The target is ferrous iron transport protein A from Bacillaceae.

Target sequence: MNLMDLELGEHAVIKDMSRMNKWLQQRLIQMGIRNNSKIYVKNRLPFGGPCMLDCEGQCLSIRNKDARCLEVERLSCK

Starting binder sequence: SLKEYGKYVLNFFKEALKGEKEAIEFVEKKYPELEKLMKEDPAKGVKLMIKILEDLEKEGIKMKINLKEFAEQMKDVYEIVEKLENQ

The predicted pose of the binder on its target:
Amino acid sequence: MNLMDLELGEHAVIKDMSRMNKWLQQRLIQMGIRNNSKIYVKNRLPFGGPCMLDCEGQCLSIRNKDARCLEVERLSCK
Amino acid sequence: SLKEYGKYVLNFFKEALKGEKEAIEFVEKKYPELEKLMKEDPAKGVKLMIKILEDLEKEGIKMKINLKEFAEQMKDVYEIVEKLENQ
């Protein structure tokens, strides 16, 4: 499943970043974000707008198209 | 509706600024009209948001979110708002 499949506030872990834009992958790596990093969706704009994530306590906004490329696994906690 | 979407965009923008005291003070002092403009003309409001993000970067005001990337994403939002305006 990808990031677009999560609901607001749902927690997940990153499974695969390799399909994302190379510059965005590098940004995530520079922030210390990698496979198995914990994330959740803080906000999402309708009509294909960007979404805002918390990842390891850091705030990140990404485009809808980039969110589709981020493979995640939903955490069943809560 | 366009006005409801404008509210979502304003909240999204405010969430990016949440906890960023220096950025919030800059926006309130320099651009107090932002919230009113977002309610009255969301397309112009989003253009102002993009300018605000560019000015924050020029002033060297730091935020947790990347200002350059966020401004680019707000350009995508501007296109959405224009499409809604033309419906």

All structures and binding effects described here are computed predictions, not experimental measurements.

## Trial 1: position 66

The binder's loop residue Asn66 only grazes the target's Arg27. What does aspartate in place of Asn66 do?

Result: It is predicted to improve binding, and this design becomes the reference, the best so far and the basis for further substitutions. The aspartate rests against Arg27, and binder Ile65 picks up target Cys59. A negative charge plausibly suits the neighbouring arginine, although no salt bridge appears here.

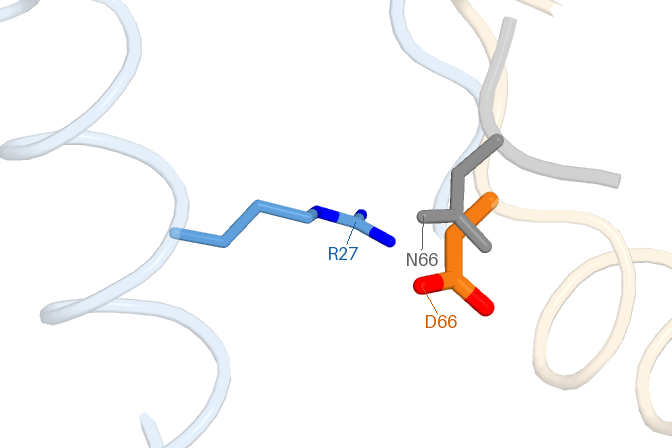
Aspartate (orange) in place of Asn66 (gray), with the target's Arg27 (blue). These views use one predicted model apiece and draw its polar contacts as dashes; the text goes by what most predictions agree on, which may be fewer bonds.

## Trial 2: position 76

In the binder's fifth helix, Asp76 forms a salt bridge with target Arg63. What happens with glutamine in place of Asp76?

Result: The design is a much poorer predicted binder, so the reference stands. Glutamine finds no lasting contact with the target, and binder Glu15 loses its hydrogen bond to target Asn43. Removing the charge that pairs with Arg63 is the likely cost.

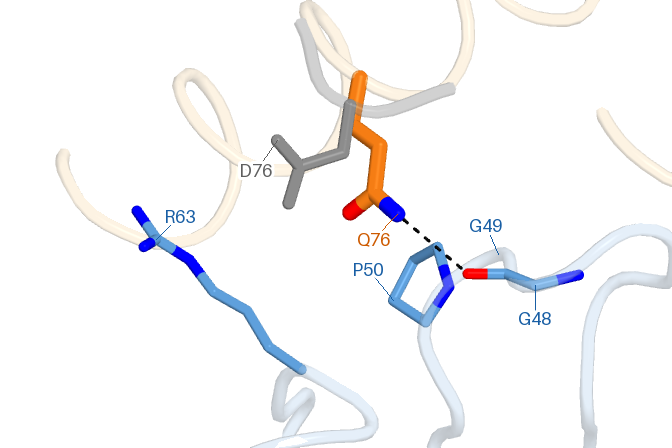
Glutamine in place of Asp76, with target Pro50 and Arg63.

## Trial 3: position 69

Binder Glu69, also in the fifth helix, has no consistent target contact in the reference. How does glutamine in place of Glu69 fare?

Result: Predicted binding is impaired, and glutamate stays. The glutamine merely brushes target Trp23, Leu24, Arg27, Leu60 and Ser61. Binder Asp66 gains a salt bridge to Arg27, while Glu15 loses its bond to target Asn43. These mixed changes offer no clear explanation.

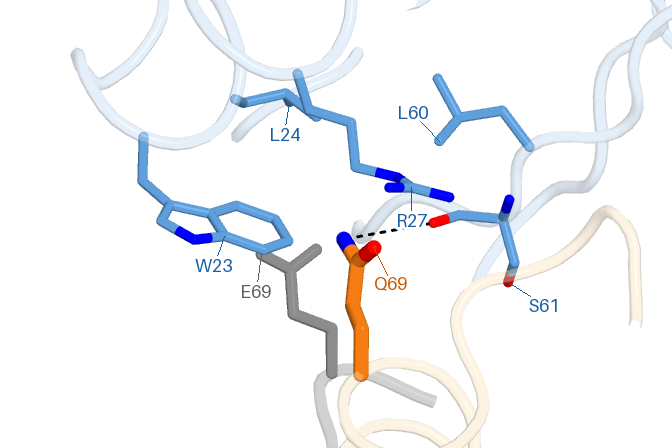
Glutamine in place of Glu69, with target Trp23, Leu24, Arg27, Leu60 and Ser61.

## Trial 4: position 77

Val77, in the binder's fifth helix, sits against target Pro50. What is the effect of isoleucine in place of Val77?

Result: The substitution is predicted to impair binding severely and is dropped. Isoleucine reaches target Leu45 as well as Pro50, so lost contacts do not account for this. Its extra carbon may crowd a space that valine already fills.

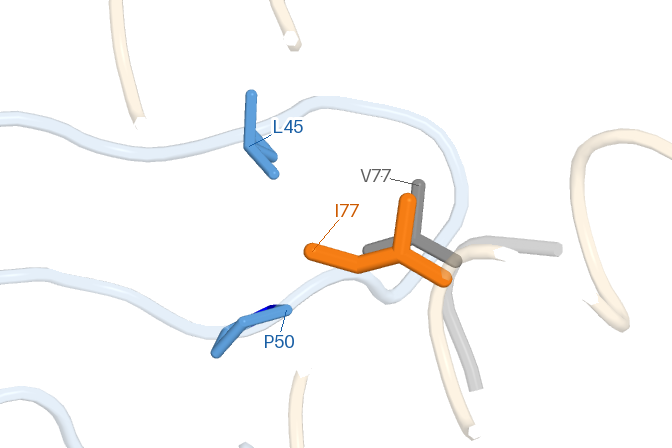
Isoleucine in place of Val77, with target Leu45 and Pro50.

## Trial 5: position 73

From the fifth helix, binder Gln73 touches target Pro50, Ser61 and Arg63, and hydrogen-bonds to both the backbone and side chain of Ser61. What follows from asparagine in place of Gln73?

Result: This is a poorer predicted binder, and glutamine is retained. Asparagine keeps the Ser61 bonds and trades close packing against Arg63 for a hydrogen bond to it. The shorter side chain may fill the site less well, which suggests that hydrogen bonds are only part of what matters here.

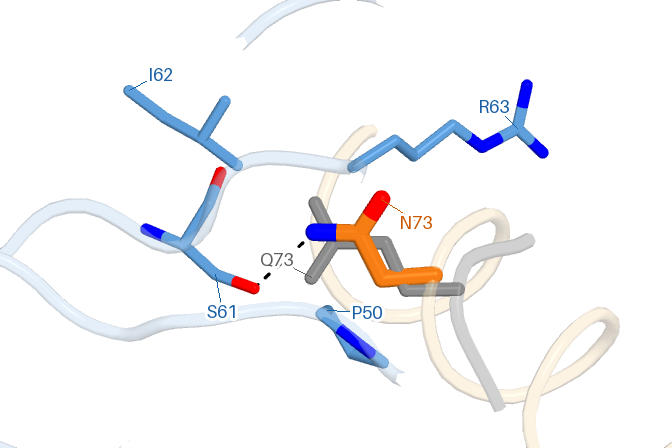
Asparagine in place of Gln73, with target Pro50, Ser61, Ile62 and Arg63.

## Trial 6: positions 8 and 16

In the binder's first helix, Tyr8 lies against target Pro46, and Ala16 just reaches target Met52. What comes of glutamine in place of Tyr8 together with valine in place of Ala16?

Result: The pair is predicted to improve binding, and both substitutions enter the reference. Glutamine keeps the Pro46 contact, and the larger valine meets Met52, though that contact comes and goes in later models. Binder Tyr5 gains target Leu45, Phe12 gains Ser61, and Glu15 forms a salt bridge with Lys42. The helix may be better seated, but neither substitution can be credited alone.

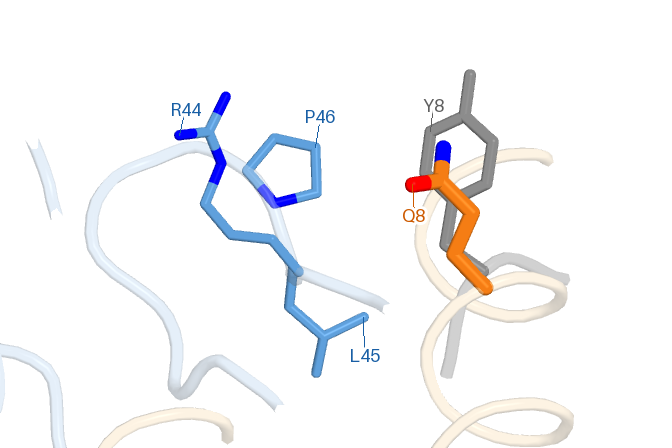
Glutamine in place of Tyr8, with target Arg44, Leu45 and Pro46.

## Trial 7: position 69

Binder Glu69 now touches target Trp23 and lies near the like charge of the target's Asp66. What does tyrosine in place of Glu69 do?

Result: A better predicted binder emerges and becomes the reference. Tyrosine nestles against target Trp23, Ile62 and Arg63, and hydrogen-bonds to the Arg63 backbone and to target Asp66. It probably helps by pairing a ring that covers nonpolar surface with a hydroxyl that bonds where glutamate faced repulsion.

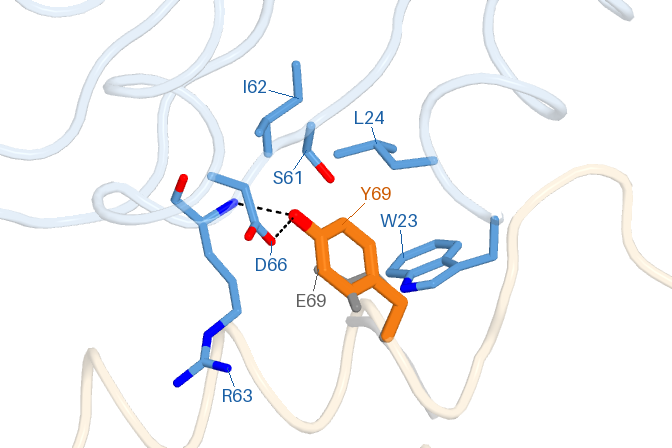
Tyrosine in place of Glu69, with target Trp23, Ile62, Arg63 and Asp66.

## Trial 8: position 15

Glu15, in the binder's first helix, makes a salt bridge with target Lys42, a hydrogen bond with Asn43 and a contact with Met52. How does aspartate in place of Glu15 compare?

Result: Predicted binding is essentially unchanged, and the reference keeps glutamate. Aspartate holds on to Asn43 and Met52 but loses the bridge, while binder Val16 meets Met52. The Lys42 bridge therefore seems dispensable, at least while the residue stays acidic.

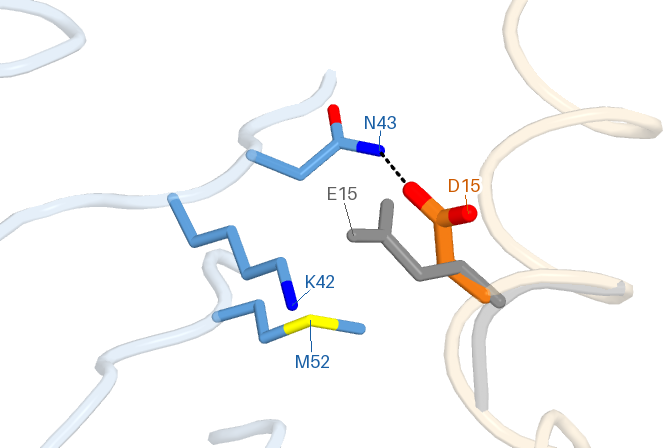
Aspartate in place of Glu15, with target Lys42, Asn43 and Met52.

## Trial 9: position 69

Binder Tyr69 contacts target Trp23, Ile62 and Arg63, with hydrogen bonds to the Arg63 backbone and target Asp66. What happens with phenylalanine in place of Tyr69?

Result: Predicted binding is sharply impaired, so tyrosine remains. Phenylalanine lies against target Trp23, Leu24 and Ile62, but both hydrogen bonds and the Arg63 contact vanish. Since the residues differ only by a hydroxyl, that group appears central to tyrosine's advantage.

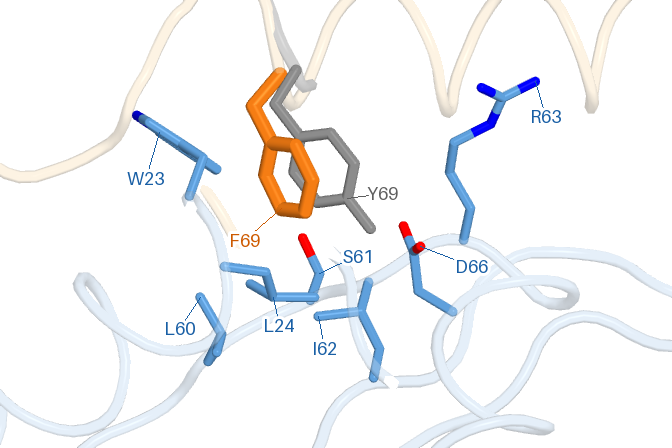
Phenylalanine in place of Tyr69, with target Trp23, Leu24, Ile62, Arg63 and Asp66.

## Trial 10: position 73

Binder Gln73 now touches target Pro50, Ser61, Ile62 and Arg63, and still hydrogen-bonds to Ser61. What is the effect of isoleucine in place of Gln73?

Result: The change is predicted to impair binding and is not kept. Isoleucine touches the same residues but cannot make the Ser61 bonds. Binder Phe12 also loses target Cys51, and Ile80 loses Phe47. Together with the asparagine result, this suggests that the site needs both glutamine's length and its amide.

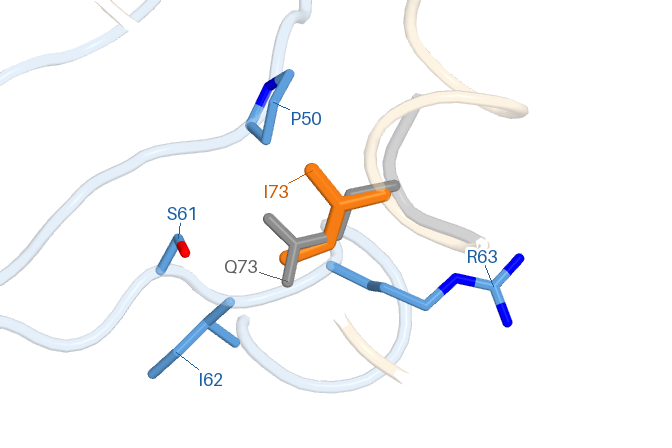
Isoleucine in place of Gln73, with target Pro50, Ser61, Ile62 and Arg63.

## Trial 11: position 72

Glu72, in the binder's fifth helix, leans on target Arg63 and forms a salt bridge with it. What does aspartate in place of Glu72 change?

Result: The design is about as good a predicted binder as the reference, which stays. Aspartate still touches Arg63, but without the bridge. Binder Asp76 keeps its own bridge to that arginine, which may explain why this one can be spared.

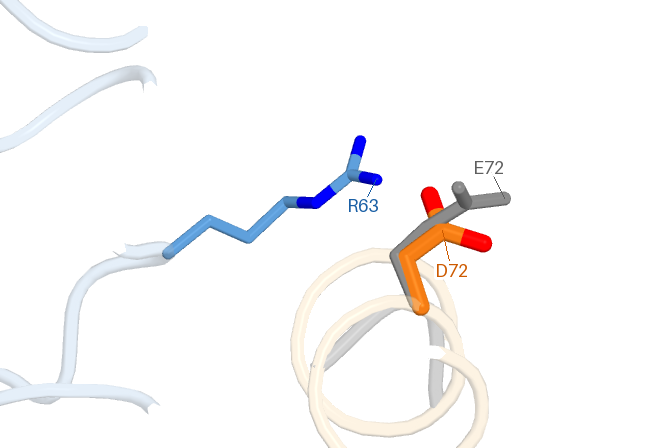
Aspartate in place of Glu72, with target Arg63.

## Trial 12: positions 15 and 80

Binder Glu15 engages target Lys42, Asn43 and Met52, while Ile80 in the fifth helix rests against target Phe47. How does the design fare with lysine in place of Glu15 and leucine in place of Ile80?

Result: It is a poorer predicted binder, and neither substitution is carried forward. Lysine keeps only Met52, leucine preserves the Phe47 contact, and binder Phe12 loses target Cys51. A positive charge near Lys42 and the lost Asn43 bond are plausible causes, but leucine's share cannot be separated.

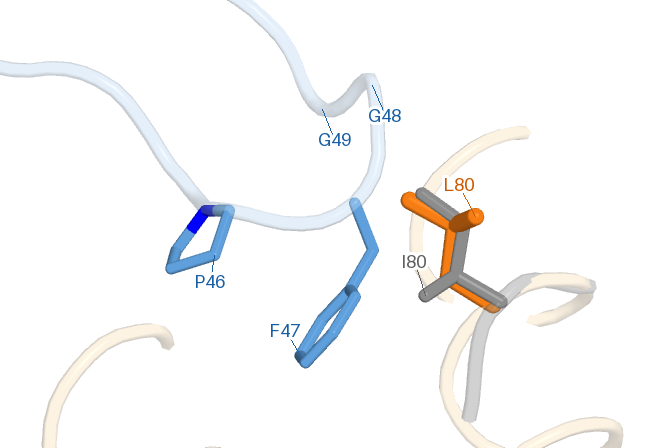
Leucine in place of Ile80, with target Pro46, Phe47, Gly48 and Gly49.

## Trial 13: positions 12 and 70

Phe12, in the binder's first helix, spans target Asn43, Leu45, Pro50, Cys51, Met52 and Ser61. Phe70, in the fifth, only skims Ser61. What comes of tyrosine in place of Phe12 with leucine in place of Phe70?

Result: Predicted binding hardly moves, and the reference is unchanged. Tyrosine keeps this patch except for Cys51, and adds hydrogen bonds to Ser61 and the Met52 backbone. Leucine stays at the fringe. The new bonds may only repay the cost of burying a hydroxyl, or the substitutions may offset each other.

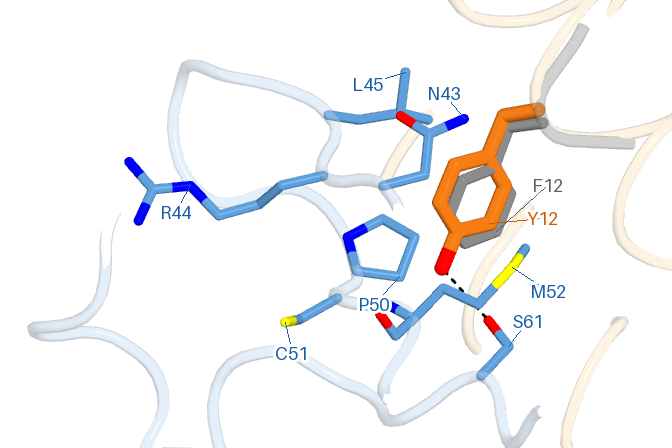
Tyrosine in place of Phe12, with target Asn43, Leu45, Pro50, Cys51, Met52 and Ser61.

## Trial 14: positions 9 and 64

Val9, in the binder's first helix, contacts target Leu45, and the backbone of binder loop residue Lys64 hydrogen-bonds to target Arg27. What happens with alanine in place of Val9 and arginine in place of Lys64?

Result: There is no appreciable change in predicted binding, and neither is adopted. Alanine scarcely reaches Leu45, but binder Tyr5 and Phe12 still cover it. The Arg27 bond survives, presumably because it does not use the side chain at position 64.

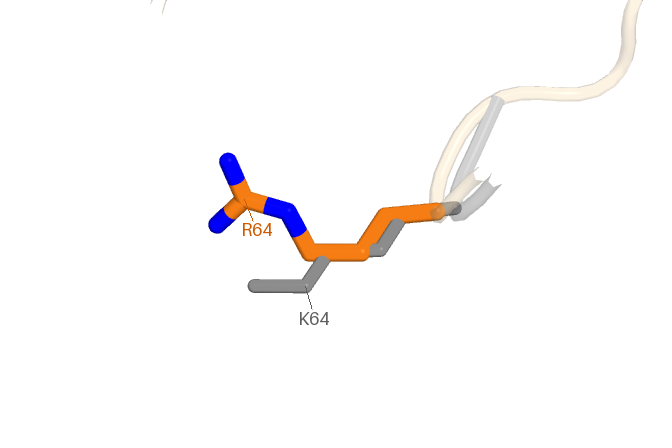
Arginine in place of Lys64, with no target residue near enough to be drawn.

## Trial 15: positions 8 and 69

Binder Gln8 touches target Pro46, and Tyr69 is lodged among target Trp23, Ile62, Arg63 and Asp66. What follows from restoring the starting residues, with tyrosine in place of Gln8 and glutamate in place of Tyr69?

Result: The reversal is predicted to impair binding, so the reference holds. Tyr8 still meets Pro46, but glutamate touches only Arg63, lacks tyrosine's hydrogen bonds and again sits near the negative target Asp66. Binder Lys64 loses its bond to target Arg27. Trial 7 points to position 69 as the likely cause, though position 8 may contribute.

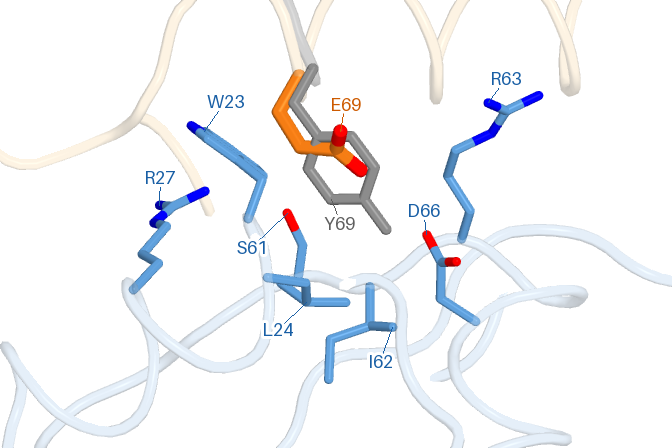
Glutamate in place of Tyr69, with target Trp23, Ile62, Arg63 and Asp66.

## Trial 16: positions 12 and 15

Binder Phe12 covers the target patch around Leu45, Pro50 and Met52, and Glu15 bonds to target Lys42 and Asn43. What is the effect of glycine in place of Phe12 together with histidine in place of Glu15?

Result: This is a far poorer predicted binder and is set aside. The modelling yields no reliable bound arrangement, so new contacts cannot be described. Glycine removes a large nonpolar side chain and tends to loosen helices, which could explain the loss, but histidine may share the blame.

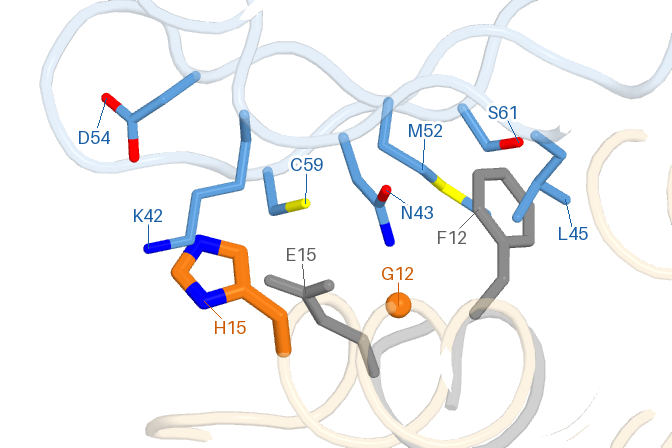
Glycine in place of Phe12 and histidine in place of Glu15, with target Lys42, Asn43, Leu45, Met52 and Ser61.

## Trial 17: position 5

Tyr5, early in the binder's first helix, lies across target Leu45, Pro46 and Phe47 and hydrogen-bonds to the Pro46 backbone. What does serine in place of Tyr5 do?

Result: It is predicted to impair binding greatly, and tyrosine stays. Serine only brushes Pro46 and Phe47 and makes no bond. Farther away, binder Lys64 loses its bond to target Arg27, and Gln73 loses Ile62. Serine has a hydroxyl too, but is probably too short to deliver it or cover this loop.

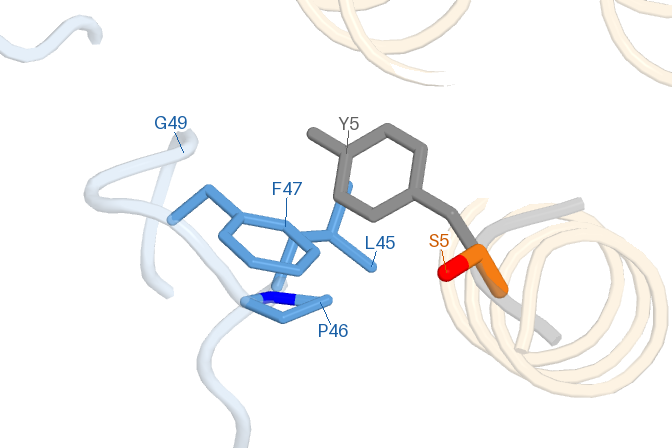
Serine in place of Tyr5, with target Leu45, Pro46 and Phe47.

## The overall best design

The reference from trial 7 is the best design: a far better predicted binder than the start, with a confidently modelled interface. It carries glutamine in place of Tyr8, valine in place of Ala16, aspartate in place of Asn66 and tyrosine in place of Glu69.

Final sequence: SLKEYGKQVLNFFKEVLKGEKEAIEFVEKKYPELEKLMKEDPAKGVKLMIKILEDLEKEGIKMKIDLKYFAEQMKDVYEIVEKLENQ

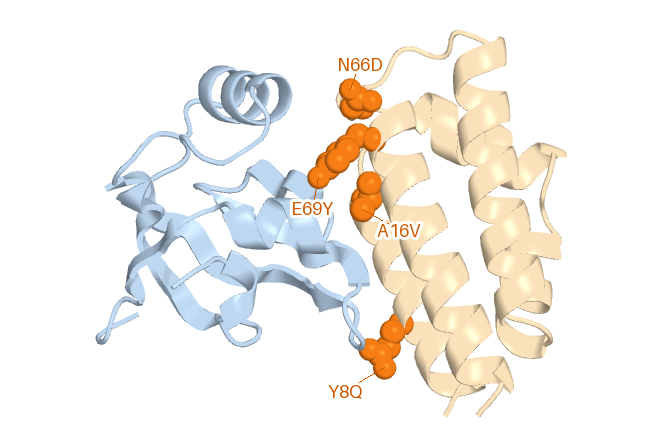
The final complex, with the target pale blue, the binder pale orange and side chains that differ from the start as orange spheres.

## What this target wants from a binder

The predictions favor aromatic residues on the binder's first helix: tyrosine at 5 over the target's Pro46 loop, and phenylalanine or perhaps tyrosine at 12 over Leu45, Pro50 and Met52. Either acid serves at 15, near target Lys42 and Asn43.

On the fifth helix, they favor tyrosine at 69, bonding to target Asp66 and the Arg63 backbone, glutamine at 73 for Ser61, aspartate at 76 for Arg63, and valine at 77 against Pro50. Nonpolar residues at 80 and 84 cover target Phe47, and aspartate is preferred to asparagine at loop position 66.

They disfavor shrinking position 5, removing the hydroxyl at 69 or the charge at 76, shortening 73 or making it nonpolar, and enlarging 77. Glycine at 12 and lysine or histidine at 15 are also suspect, though tested only in paired substitutions.